Reshaping a nanobody against a DksA/TraR zinc finger protein

A lysine on one of this target's helices has two jobs in the starting model: it lies against a phenylalanine of the binder and forms a salt bridge with an aspartate. Around it runs a helical surface of small, greasy and charged side chains, bordered by loops. The target is a DksA/TraR C4-type zinc finger domain-containing protein from Candidatus Vogelbacteria, and the binder is a 116-residue nanobody. All structures and binding outcomes here are computed predictions, with no assay behind them.

Target sequence: MDTVKYQAKLEEEKVRLTEELEAIAEHRPEVPGDWQAKPESSDLSTRDDVAEKFEELEERRATEHTLENRLKEVTNALAKIKAGTFGLCEVGNEPIEEDRLAANPAARTCKAHLEDLNGNR

Starting nanobody: QVQLVESGGGLVQPRGSLRLSCAASGFTDSIFVVSWYRQAPGKEREMVSTIFLDSGFTNYSDSVKGRFTISRDNAKNTVYLHMNSLKPEDTAVYYCNAEALFGSPWGQGTQVTVSS

Here is the predicted structure of the unmutated complex.
Amino acid sequence: MDTVKYQAKLEEEKVRLTEELEAIAEHRPEVPGDWQAKPESSDLSTRDDVAEKFEELEERRATEHTLENRLKEVTNALAKIKAGTFGLCEVGNEPIEEDRLAANPAARTCKAHLEDLNGNR
Amino acid sequence: QVQLVESGGGLVQPRGSLRLSCAASGFTDSIFVVSWYRQAPGKEREMVSTIFLDSGFTNYSDSVKGRFTISRDNAKNTVYLHMNSLKPEDTAVYYCNAEALFGSPWGQGTQVTVSS
């Protein structure tokens, strides 16, 4: 199997995922620091602002988790290329279908074993 | 934030055995692949063996298949390379490398010398 084009796709995706995760880390909100020297005691407005900030943090966490999982899968596929096992199902060690690899070069299993690496095994 | 320390190298006779250790510290939960590499004088660093920590899937270069075994002890955050039937050609500095969420740290290396 010619892995050159798959490796190029995976490396490009790894760079993009890394940049997205770094951008999330760099855009940490500094808004409370803008008025640190002037604390305000509007309790009702402050409580609503706190709840909204928690929701934003939870959404950011979910996005980070999704990106981190994909980065792990992409890095796993690149490690398989280095090890000479790219295109092999990690469950049954049989070849992964070519159309599946073309659609997702980071596929870890053939279609018959899709659920066997979803954790809890 | 992940540090790796190799140990277990030394001088050994041909057909002898050694066990190398790669001990991880810091944010070890972020590590998902550990590999051993080696570099002989005047040669490029080459992959020896890889272990995928979540699946337990392992791989070996052709030059060490059947002689070396990679394993892990998750309670100790340590990956081992068990080297058997050593040859003078196995003489090299052995390095461990981790793939983590942010970065791919290397250890400092441990010298293995197989004398004739």
């Amino acid at each position: 199997m010619d892995t050159v084009k798959y490796q190029a796709k995976l490396e490009e995706e790894k760079v993009r995922l890394t940049e997205e995760l770094e951008a999330i880390a760099e855009h940490r909100p500094e808004v409370p620091g803008d008025w640190q020297a002037k604390p305000e005691s509007s309790d009702l407005s402050t409580r609503d602002d706190v709840a909204e900030k928690f929701e934003e943090l939870e959404e950011r966490r979910a996005t980070e988790h999704t990106l981190e999982n994909r980065l792990k899968e992409v890095t796993n596929a690149l490690a398989k290329i280095k090890a000479g096992t790219f295109g092999l199902c990690e469950v049954g060690n049989e070849p992964i279908e070519e159309d599946r690899l073309a659609a997702n070069p980071a596929a870890r299993t053939c279609k018959a074993h899709l659920e066997d690496l979803n954790g809890n095994r | 934030q992940v540090q790796l320390v190799e140990s277990g190298g030394g001088l050994v006779q041909p057909r002898g055995s050694l066990r190398l250790s790669c001990a991880a510290s810091g944010f070890t939960d972020s590590i998902f692949v550990v590999s051993w590499y080696r570099q002989a004088p005047g040669k490029e660093r080459e992959m020896v063996s890889t272990i995928f920590l979540d699946s337990g899937f392992t791989n070996y270069s052709d030059s060490v298949k059947g002689r070396f075994t990679i394993s892990r002890d998750n309670a100790k955050n340590t990956v081992y390379l068990h080297m058997n039937s050593l040859k003078p050609e196995d003489t090299a500095v052995y390095y461990c490398n981790a793939e983590a969420l942010f970065g791919s740290p290397w250890g400092q290396g441990t010298q293995v010398t197989v004398s004739s």

Numbering runs sequentially along each chain and follows no antibody scheme. Every substitution is in the nanobody, whose binding loops are CDR1, CDR2 and CDR3. Each variant is compared with the parent sequence, meaning the best design so far.

The first variant changes valine 33 to threonine in CDR1 and leucine 101 to aspartate in CDR3. The valine rests on target Ala79, the leucine on target Glu68. The predicted effect on affinity is strongly detrimental. The variant cannot be placed reliably on the target. An aspartate beside Glu68 could be repelled, though the threonine may share the blame.

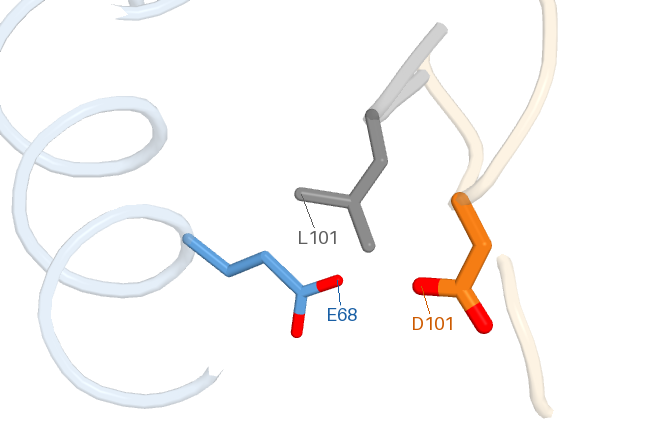
Leucine 101 to aspartate near target Glu68, with the old side chain gray, the new one orange and target residues blue. In every panel, a dashed line is a polar contact in that particular model; a bond that most other predictions lack is treated as absent in the text.

Next come phenylalanine 32 to methionine, asparagine 59 to aspartate and leucine 101 to arginine. The CDR1 phenylalanine lies against target Lys72 and Thr75, and the leucine against Glu68. The CDR2 asparagine touches target Ala83 and Thr85 and hydrogen bonds to the Ala83 backbone. Against the parent sequence, modelled binding is much weaker. No dependable complex emerges, so offering Glu68 an opposite charge is not enough in this company.

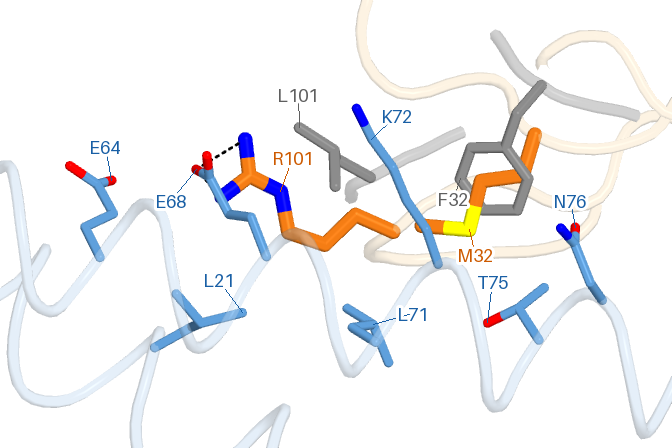
Leucine 101 to arginine and phenylalanine 32 to methionine, with target Glu68, Lys72 and Thr75.

In CDR2, phenylalanine 52 to tyrosine is paired with aspartate 54 to leucine. The ring covers target Asn76, Ala79 and Lys80, while the aspartate forms salt bridges with target Lys72 and Arg108. Introducing the pair is expected to lower binding sharply. The binding position becomes uncertain, plausibly because leucine cannot balance those positive charges.

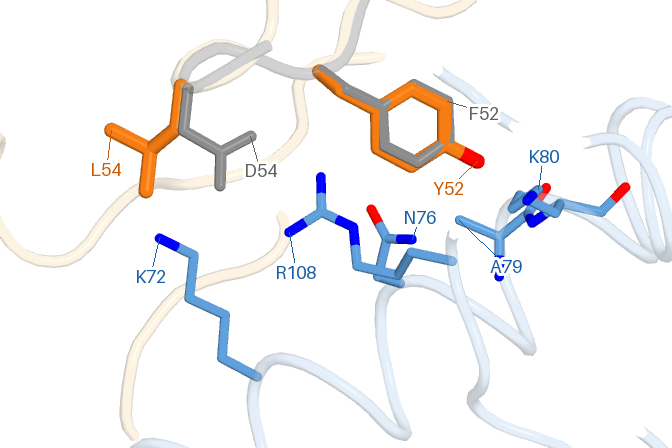
Phenylalanine 52 to tyrosine and aspartate 54 to leucine, laid onto the parent's pose near target Lys72, Asn76 and Arg108.

Another variant takes phenylalanine 52 to leucine, at the same patch, and glutamate 99 to aspartate. That CDR3 glutamate touches target Thr75 and forms a salt bridge with Lys82. Scored against the parent sequence, its predicted binding is about equivalent, and the parent stays. The leucine now meets target Glu90, and the shorter aspartate keeps Thr75 but loses Lys82. Neither the ring nor that bridge looks essential, although the two changes could offset each other.

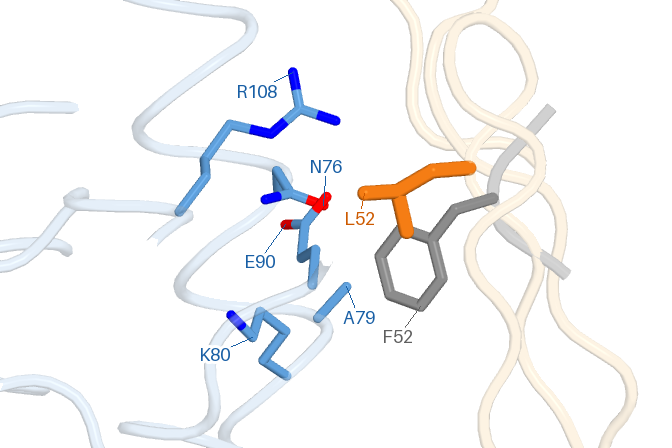
Phenylalanine 52 to leucine among target Asn76, Ala79, Lys80 and Glu90.

Phenylalanine 52 to leucine returns with serine 55 to arginine and glutamate 99 to arginine. The CDR2 serine only grazes target Glu90 and Arg108, and the glutamate is Lys82's partner. In the model, this binder falls far short of the parent sequence. It finds no convincing placement. Since the leucine was just tolerated, suspicion falls on the arginines, which bring positive charge toward target Arg108 and Lys82.

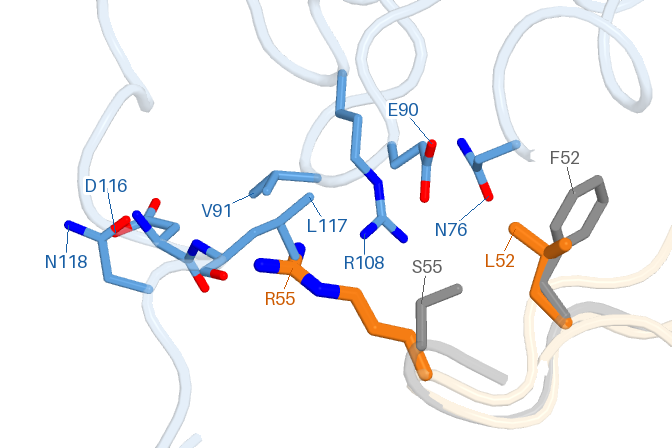
Phenylalanine 52 to leucine and serine 55 to arginine, laid onto the parent's pose near target Glu90 and Arg108.

The following variant combines serine 30 to arginine, serine 55 to asparagine and leucine 101 to isoleucine. The first serine, in CDR1, has no lasting target contact, the second skims Glu90 and Arg108, and the leucine rests on Glu68. The prediction is a large improvement, and all three substitutions enter the parent sequence.

The binder's Arg30 forms a salt bridge with target Glu68, which its Ile101 also touches. Its Asn55 hydrogen bonds to target Glu90 and leans on Leu117. Elsewhere, binder Phe32, Val33 and Phe52 pick up target Leu71, Asn76 and Glu90 respectively, while binder Asn59 loses its backbone bond. Giving both target glutamates polar partners probably helps, but no single substitution can claim the gain.

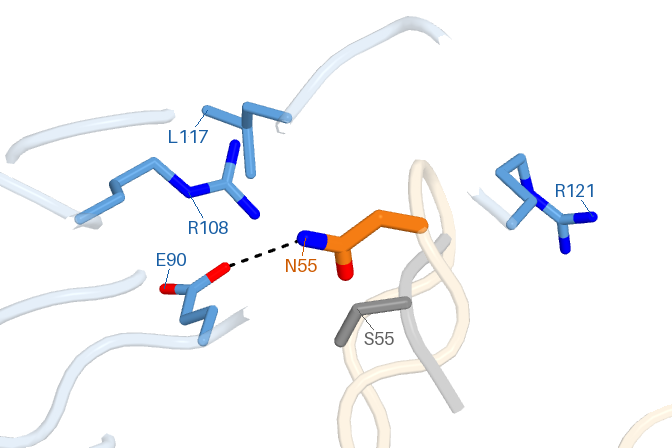
Serine 55 to asparagine beside target Glu90, Arg108 and Leu117.

Arginine 30 to tyrosine now accompanies phenylalanine 57 to histidine. The arginine pairs with target Glu68, and the CDR2 phenylalanine lies against target Lys80 and Glu90. The computed effect on affinity is heavily detrimental. The complex is no longer well defined. Tyrosine cannot supply the arginine's charge, and histidine offers a smaller, more polar ring, so either could be responsible.

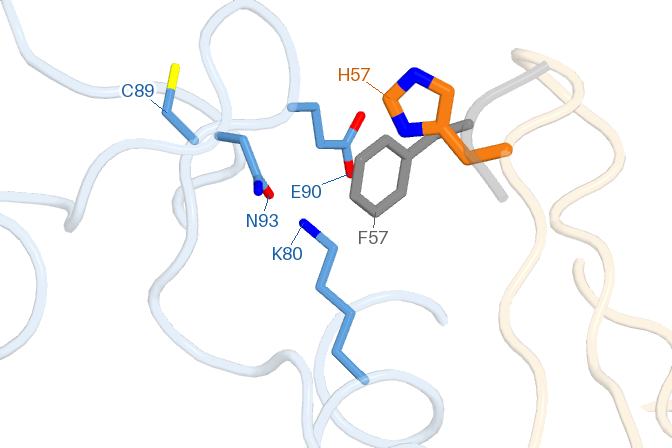
Phenylalanine 57 to histidine near target Lys80, Glu90 and Asn93.

A related variant has threonine 28 to aspartate, arginine 30 to phenylalanine and phenylalanine 57 to leucine. The CDR1 threonine makes no steady contact, while the other two hold target Glu68 and the Lys80 and Glu90 patch. Predicted binding is far weaker than the parent's. There is no trustworthy pose to inspect, but removing a positive charge and adding a negative one probably suits the Glu68 region poorly.

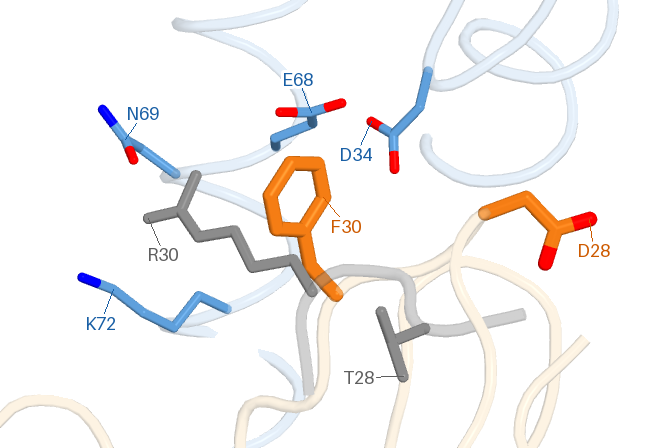
Arginine 30 to phenylalanine and threonine 28 to aspartate, laid onto the parent's pose near target Asp34, Glu68 and Lys72.

Valine 33 to asparagine is then combined with phenylalanine 52 to leucine. Both old residues touch target Asn76, and the ring also reaches Ala79, Lys80 and Glu90. Introducing these is predicted to raise binding, and both join the parent sequence. The new asparagine hydrogen bonds to target Asn76, the leucine rests against that same residue, and binder Ile101 gains target Leu21. Amides can both donate and accept hydrogen bonds, so the asparagine pairing is a plausible source of the gain, perhaps helped by a smaller neighbor.

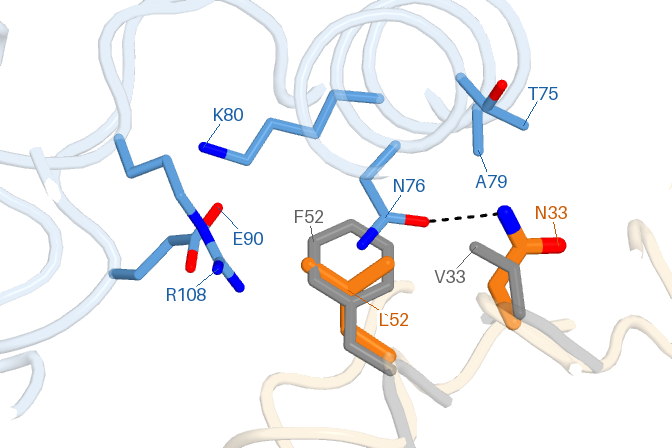
Phenylalanine 52 to leucine and valine 33 to asparagine around target Asn76 and Ala79.

The next substitutions are asparagine 33 to leucine and isoleucine 101 back to leucine. The asparagine bonds to target Asn76, and the isoleucine contacts target Leu21 and Glu68. The model judges binding much worse than the parent's. Position 101 keeps its partners, but the binder's Leu33 settles on target Thr75 and the whole nanobody shifts. It gains a hydrogen bond to target Lys82 and contact with Ala25, while CDR2 loses its links to target Arg108, Glu90 and Thr85. The Asn76 bond may help hold the binder in register.

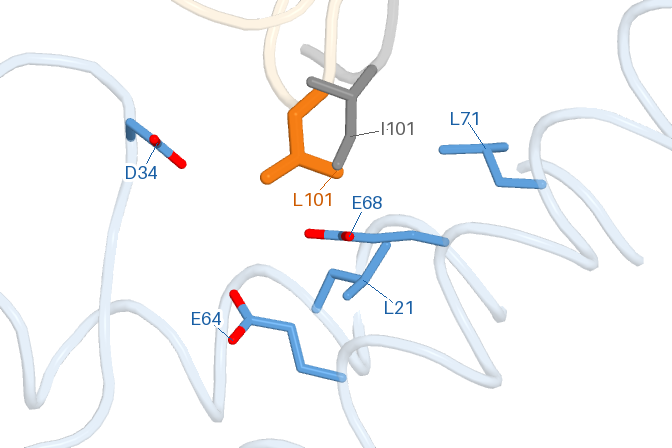
Isoleucine 101 to leucine near target Leu21, Glu68 and Leu71.

Arginine 30 to threonine and asparagine 55 to arginine alter the residues that bond to target Glu68 and Glu90. This binder is predicted to underperform the parent sequence badly. Its placement is unresolved. Threonine is short and uncharged, and an arginine at 55 may meet repulsion from target Arg108 despite the nearby glutamate.

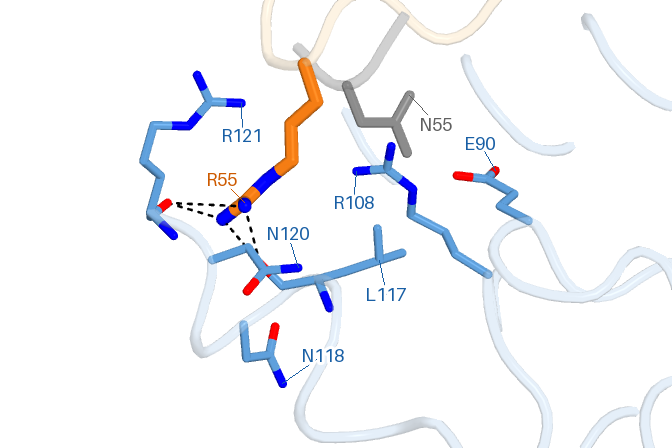
Asparagine 55 to arginine beside target Glu90, Arg108 and Leu117.

Leucine 52 to tyrosine arrives with isoleucine 101 to asparagine and phenylalanine 102 to asparagine. The leucine touches target Asn76, while the CDR3 pair covers target Leu21, Glu22 and Glu68. The forecast is a severe impairment. The model cannot settle on a complex, possibly because small amides make poor cover for the greasy Leu21.

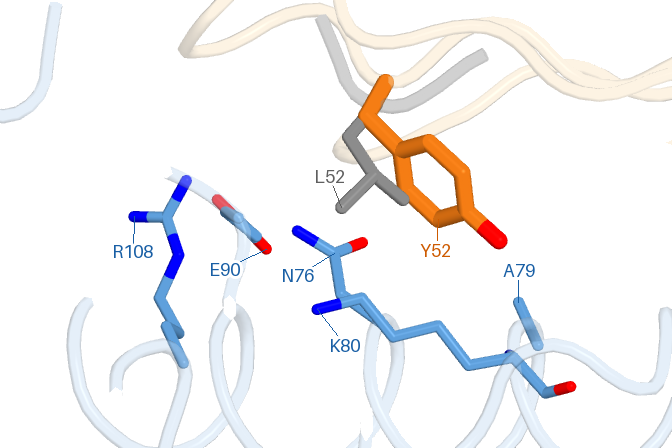
Leucine 52 to tyrosine among target Asn76, Ala79, Lys80 and Glu90.

Another trio is phenylalanine 32 to tyrosine, asparagine 33 back to valine and leucine 52 to glutamate. The ring sits on target Leu71, Lys72 and Thr75, and the other two meet Asn76. The expected effect on affinity is very detrimental. No reliable pose results. Valine cannot keep the side-chain hydrogen bond, and the glutamate brings like charge toward target Glu90, but their effects cannot be separated from the tyrosine's.

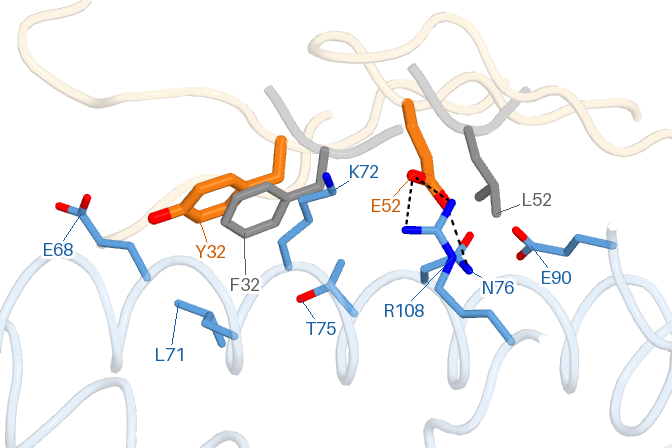
Phenylalanine 32 to tyrosine and leucine 52 to glutamate, with target Leu71, Lys72, Asn76 and Glu90.

Phenylalanine 57 to leucine and phenylalanine 102 to tyrosine change rings that lie on target Lys80 and Glu90, and on Leu21 and Glu22, respectively. Compared with the parent sequence, computed binding is far weaker. These modest-looking changes leave the docking uncertain, and the contacts do not reveal which one matters.

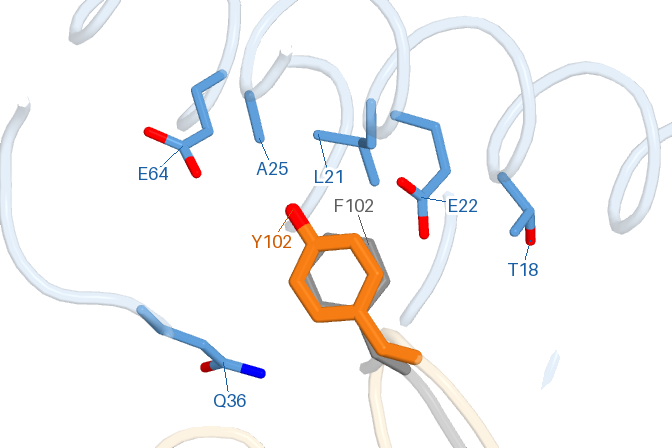
Phenylalanine 102 to tyrosine near target Leu21, Glu22 and Ala25.

Arginine 30 to asparagine and isoleucine 101 to histidine both affect partners of target Glu68, with the isoleucine also touching Leu21. Introducing them is predicted to lower binding greatly. The asparagine makes no lasting contact, and the histidine hydrogen bonds to Glu68 but gives up Leu21. A new hydrogen bond apparently does not repay the loss of a salt bridge and a hydrophobic contact.

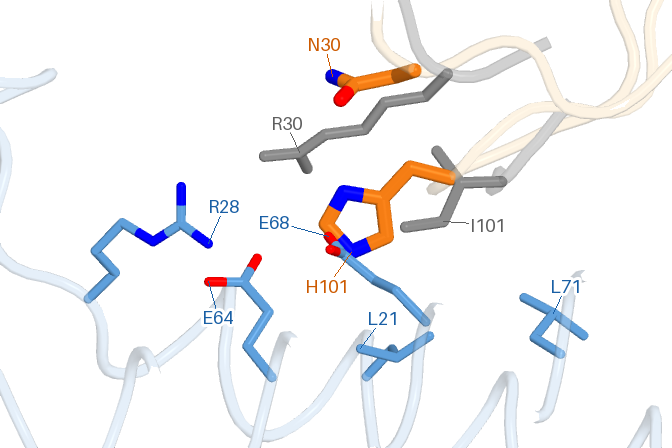
Isoleucine 101 to histidine and arginine 30 to asparagine, with target Leu21, Glu64 and Glu68.

Phenylalanine 32 to glutamate and leucine 52 to arginine put charges where the binder meets target Leu71, Lys72, Thr75 and Asn76. Binding is judged far worse in the prediction. The variant lacks a credible pose. Although opposite charges lie nearby, burying charged groups costs them their water, and these positions may need nonpolar surface more.

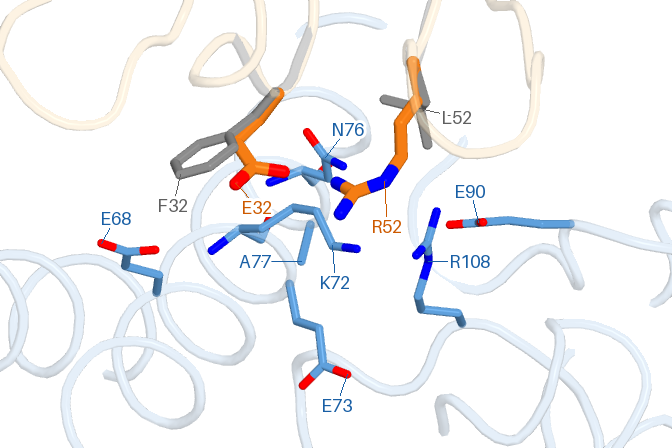
Phenylalanine 32 to glutamate and leucine 52 to arginine, laid onto the parent's pose near target Lys72, Asn76 and Glu90.

Asparagine 33 to leucine reappears, now with threonine 50 to isoleucine in CDR2. The asparagine bonds to target Asn76, and the threonine just brushes Ala79. The modelled binder performs far below the parent sequence. The leucine touches Asn76 and Ala79 without a hydrogen bond, and the isoleucine only skims Ala79 and Ala83. CDR2 also loses its hold on target Lys80, Ala83 and Thr85. Both variants with leucine at 33 disturb CDR2, which suggests that nonpolar bulk is a poor replacement for this amide.

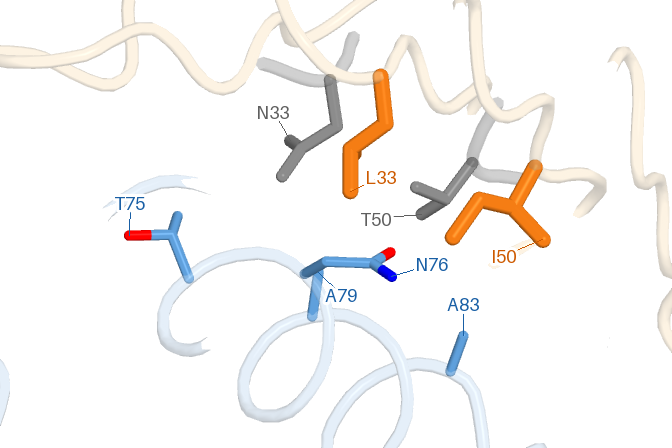
Asparagine 33 to leucine and threonine 50 to isoleucine, facing target Asn76, Ala79 and Ala83.

Phenylalanine 32 to methionine is next paired with aspartate 54 to glycine. Both old residues meet target Lys72, with the ring also covering Leu71 and Thr75 and the aspartate bridging to Arg108. A major impairment is predicted. The binder has no clear seat, perhaps because glycine abandons the salt bridges while methionine replaces a flat ring with a flexible chain.

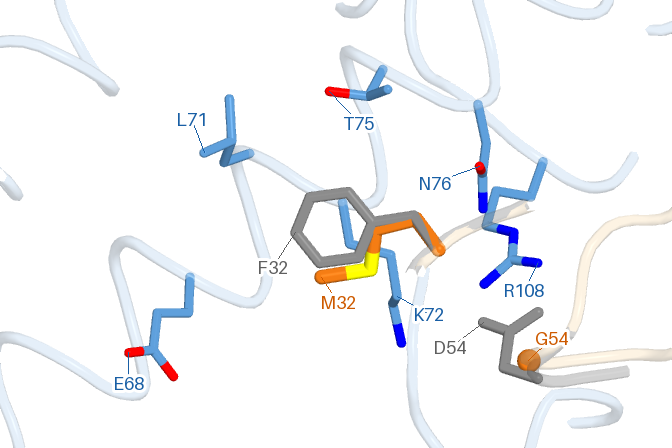
Phenylalanine 32 to methionine and aspartate 54 to glycine, laid onto the parent's pose near target Leu71, Lys72 and Arg108.

Phenylalanine 57 to tyrosine comes with asparagine 59 to leucine. The ring lies on target Lys80 and Glu90, while the asparagine touches Ala83 and now hydrogen bonds to Thr85. The predicted effect on affinity is beneficial, and both substitutions are kept. The tyrosine stays on Glu90 and reaches target Asn93 with a hydrogen bond. The leucine covers target Ala79, Lys80 and Ala83, where alanine methyl groups and the lysine's carbon chain probably suit it. Either change, or both, could explain the gain.

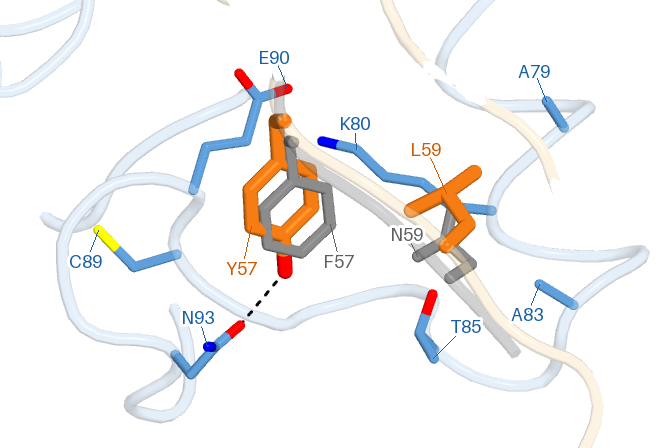
Phenylalanine 57 to tyrosine and asparagine 59 to leucine, with target Ala79, Lys80, Ala83, Glu90 and Asn93.

That variant is the best overall, with a confidently modelled interface and predicted binding far better than the start. It carries Arg30, Asn33, Leu52, Asn55, Tyr57, Leu59 and Ile101.

Final nanobody: QVQLVESGGGLVQPRGSLRLSCAASGFTDRIFNVSWYRQAPGKEREMVSTILLDNGYTLYSDSVKGRFTISRDNAKNTVYLHMNSLKPEDTAVYYCNAEAIFGSPWGQGTQVTVSS

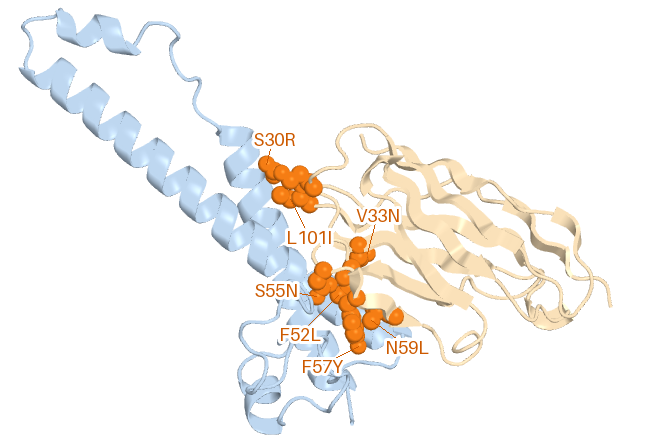
The whole final complex, with the target pale blue, the binder pale orange and side chains that differ from the start as orange spheres.

For this target, the predictions favor well-placed polar partners among nonpolar contacts. They favor arginine at binder position 30 for target Glu68, and aspartate at 54 for target Lys72 and Arg108. Neutral hydrogen bonders suit the other polar sites: asparagine at 33 for target Asn76, asparagine at 55 for Glu90 and tyrosine at 57 for Asn93. In the final model, the binder's Glu99 also pairs with target Lys14, and its framework Tyr37 bonds to Lys82.

The favored nonpolar residues are phenylalanine at 32 over target Leu71, Lys72 and Thr75, leucine at 52 against Asn76, and isoleucine at 101 and phenylalanine at 102 over Leu21. Leucine at 59 covers the target's Ala79 to Ala83 stretch, where the binder's framework Met47 also sits.

The predictions argue against removing the charges at 30 or 54, putting leucine at 33 or arginine at 55, shrinking the ring at 57, and placing charged side chains at 32, 52 or 101. Every variant changes several residues at once, so these preferences are firmer as combinations than as rules for any one position.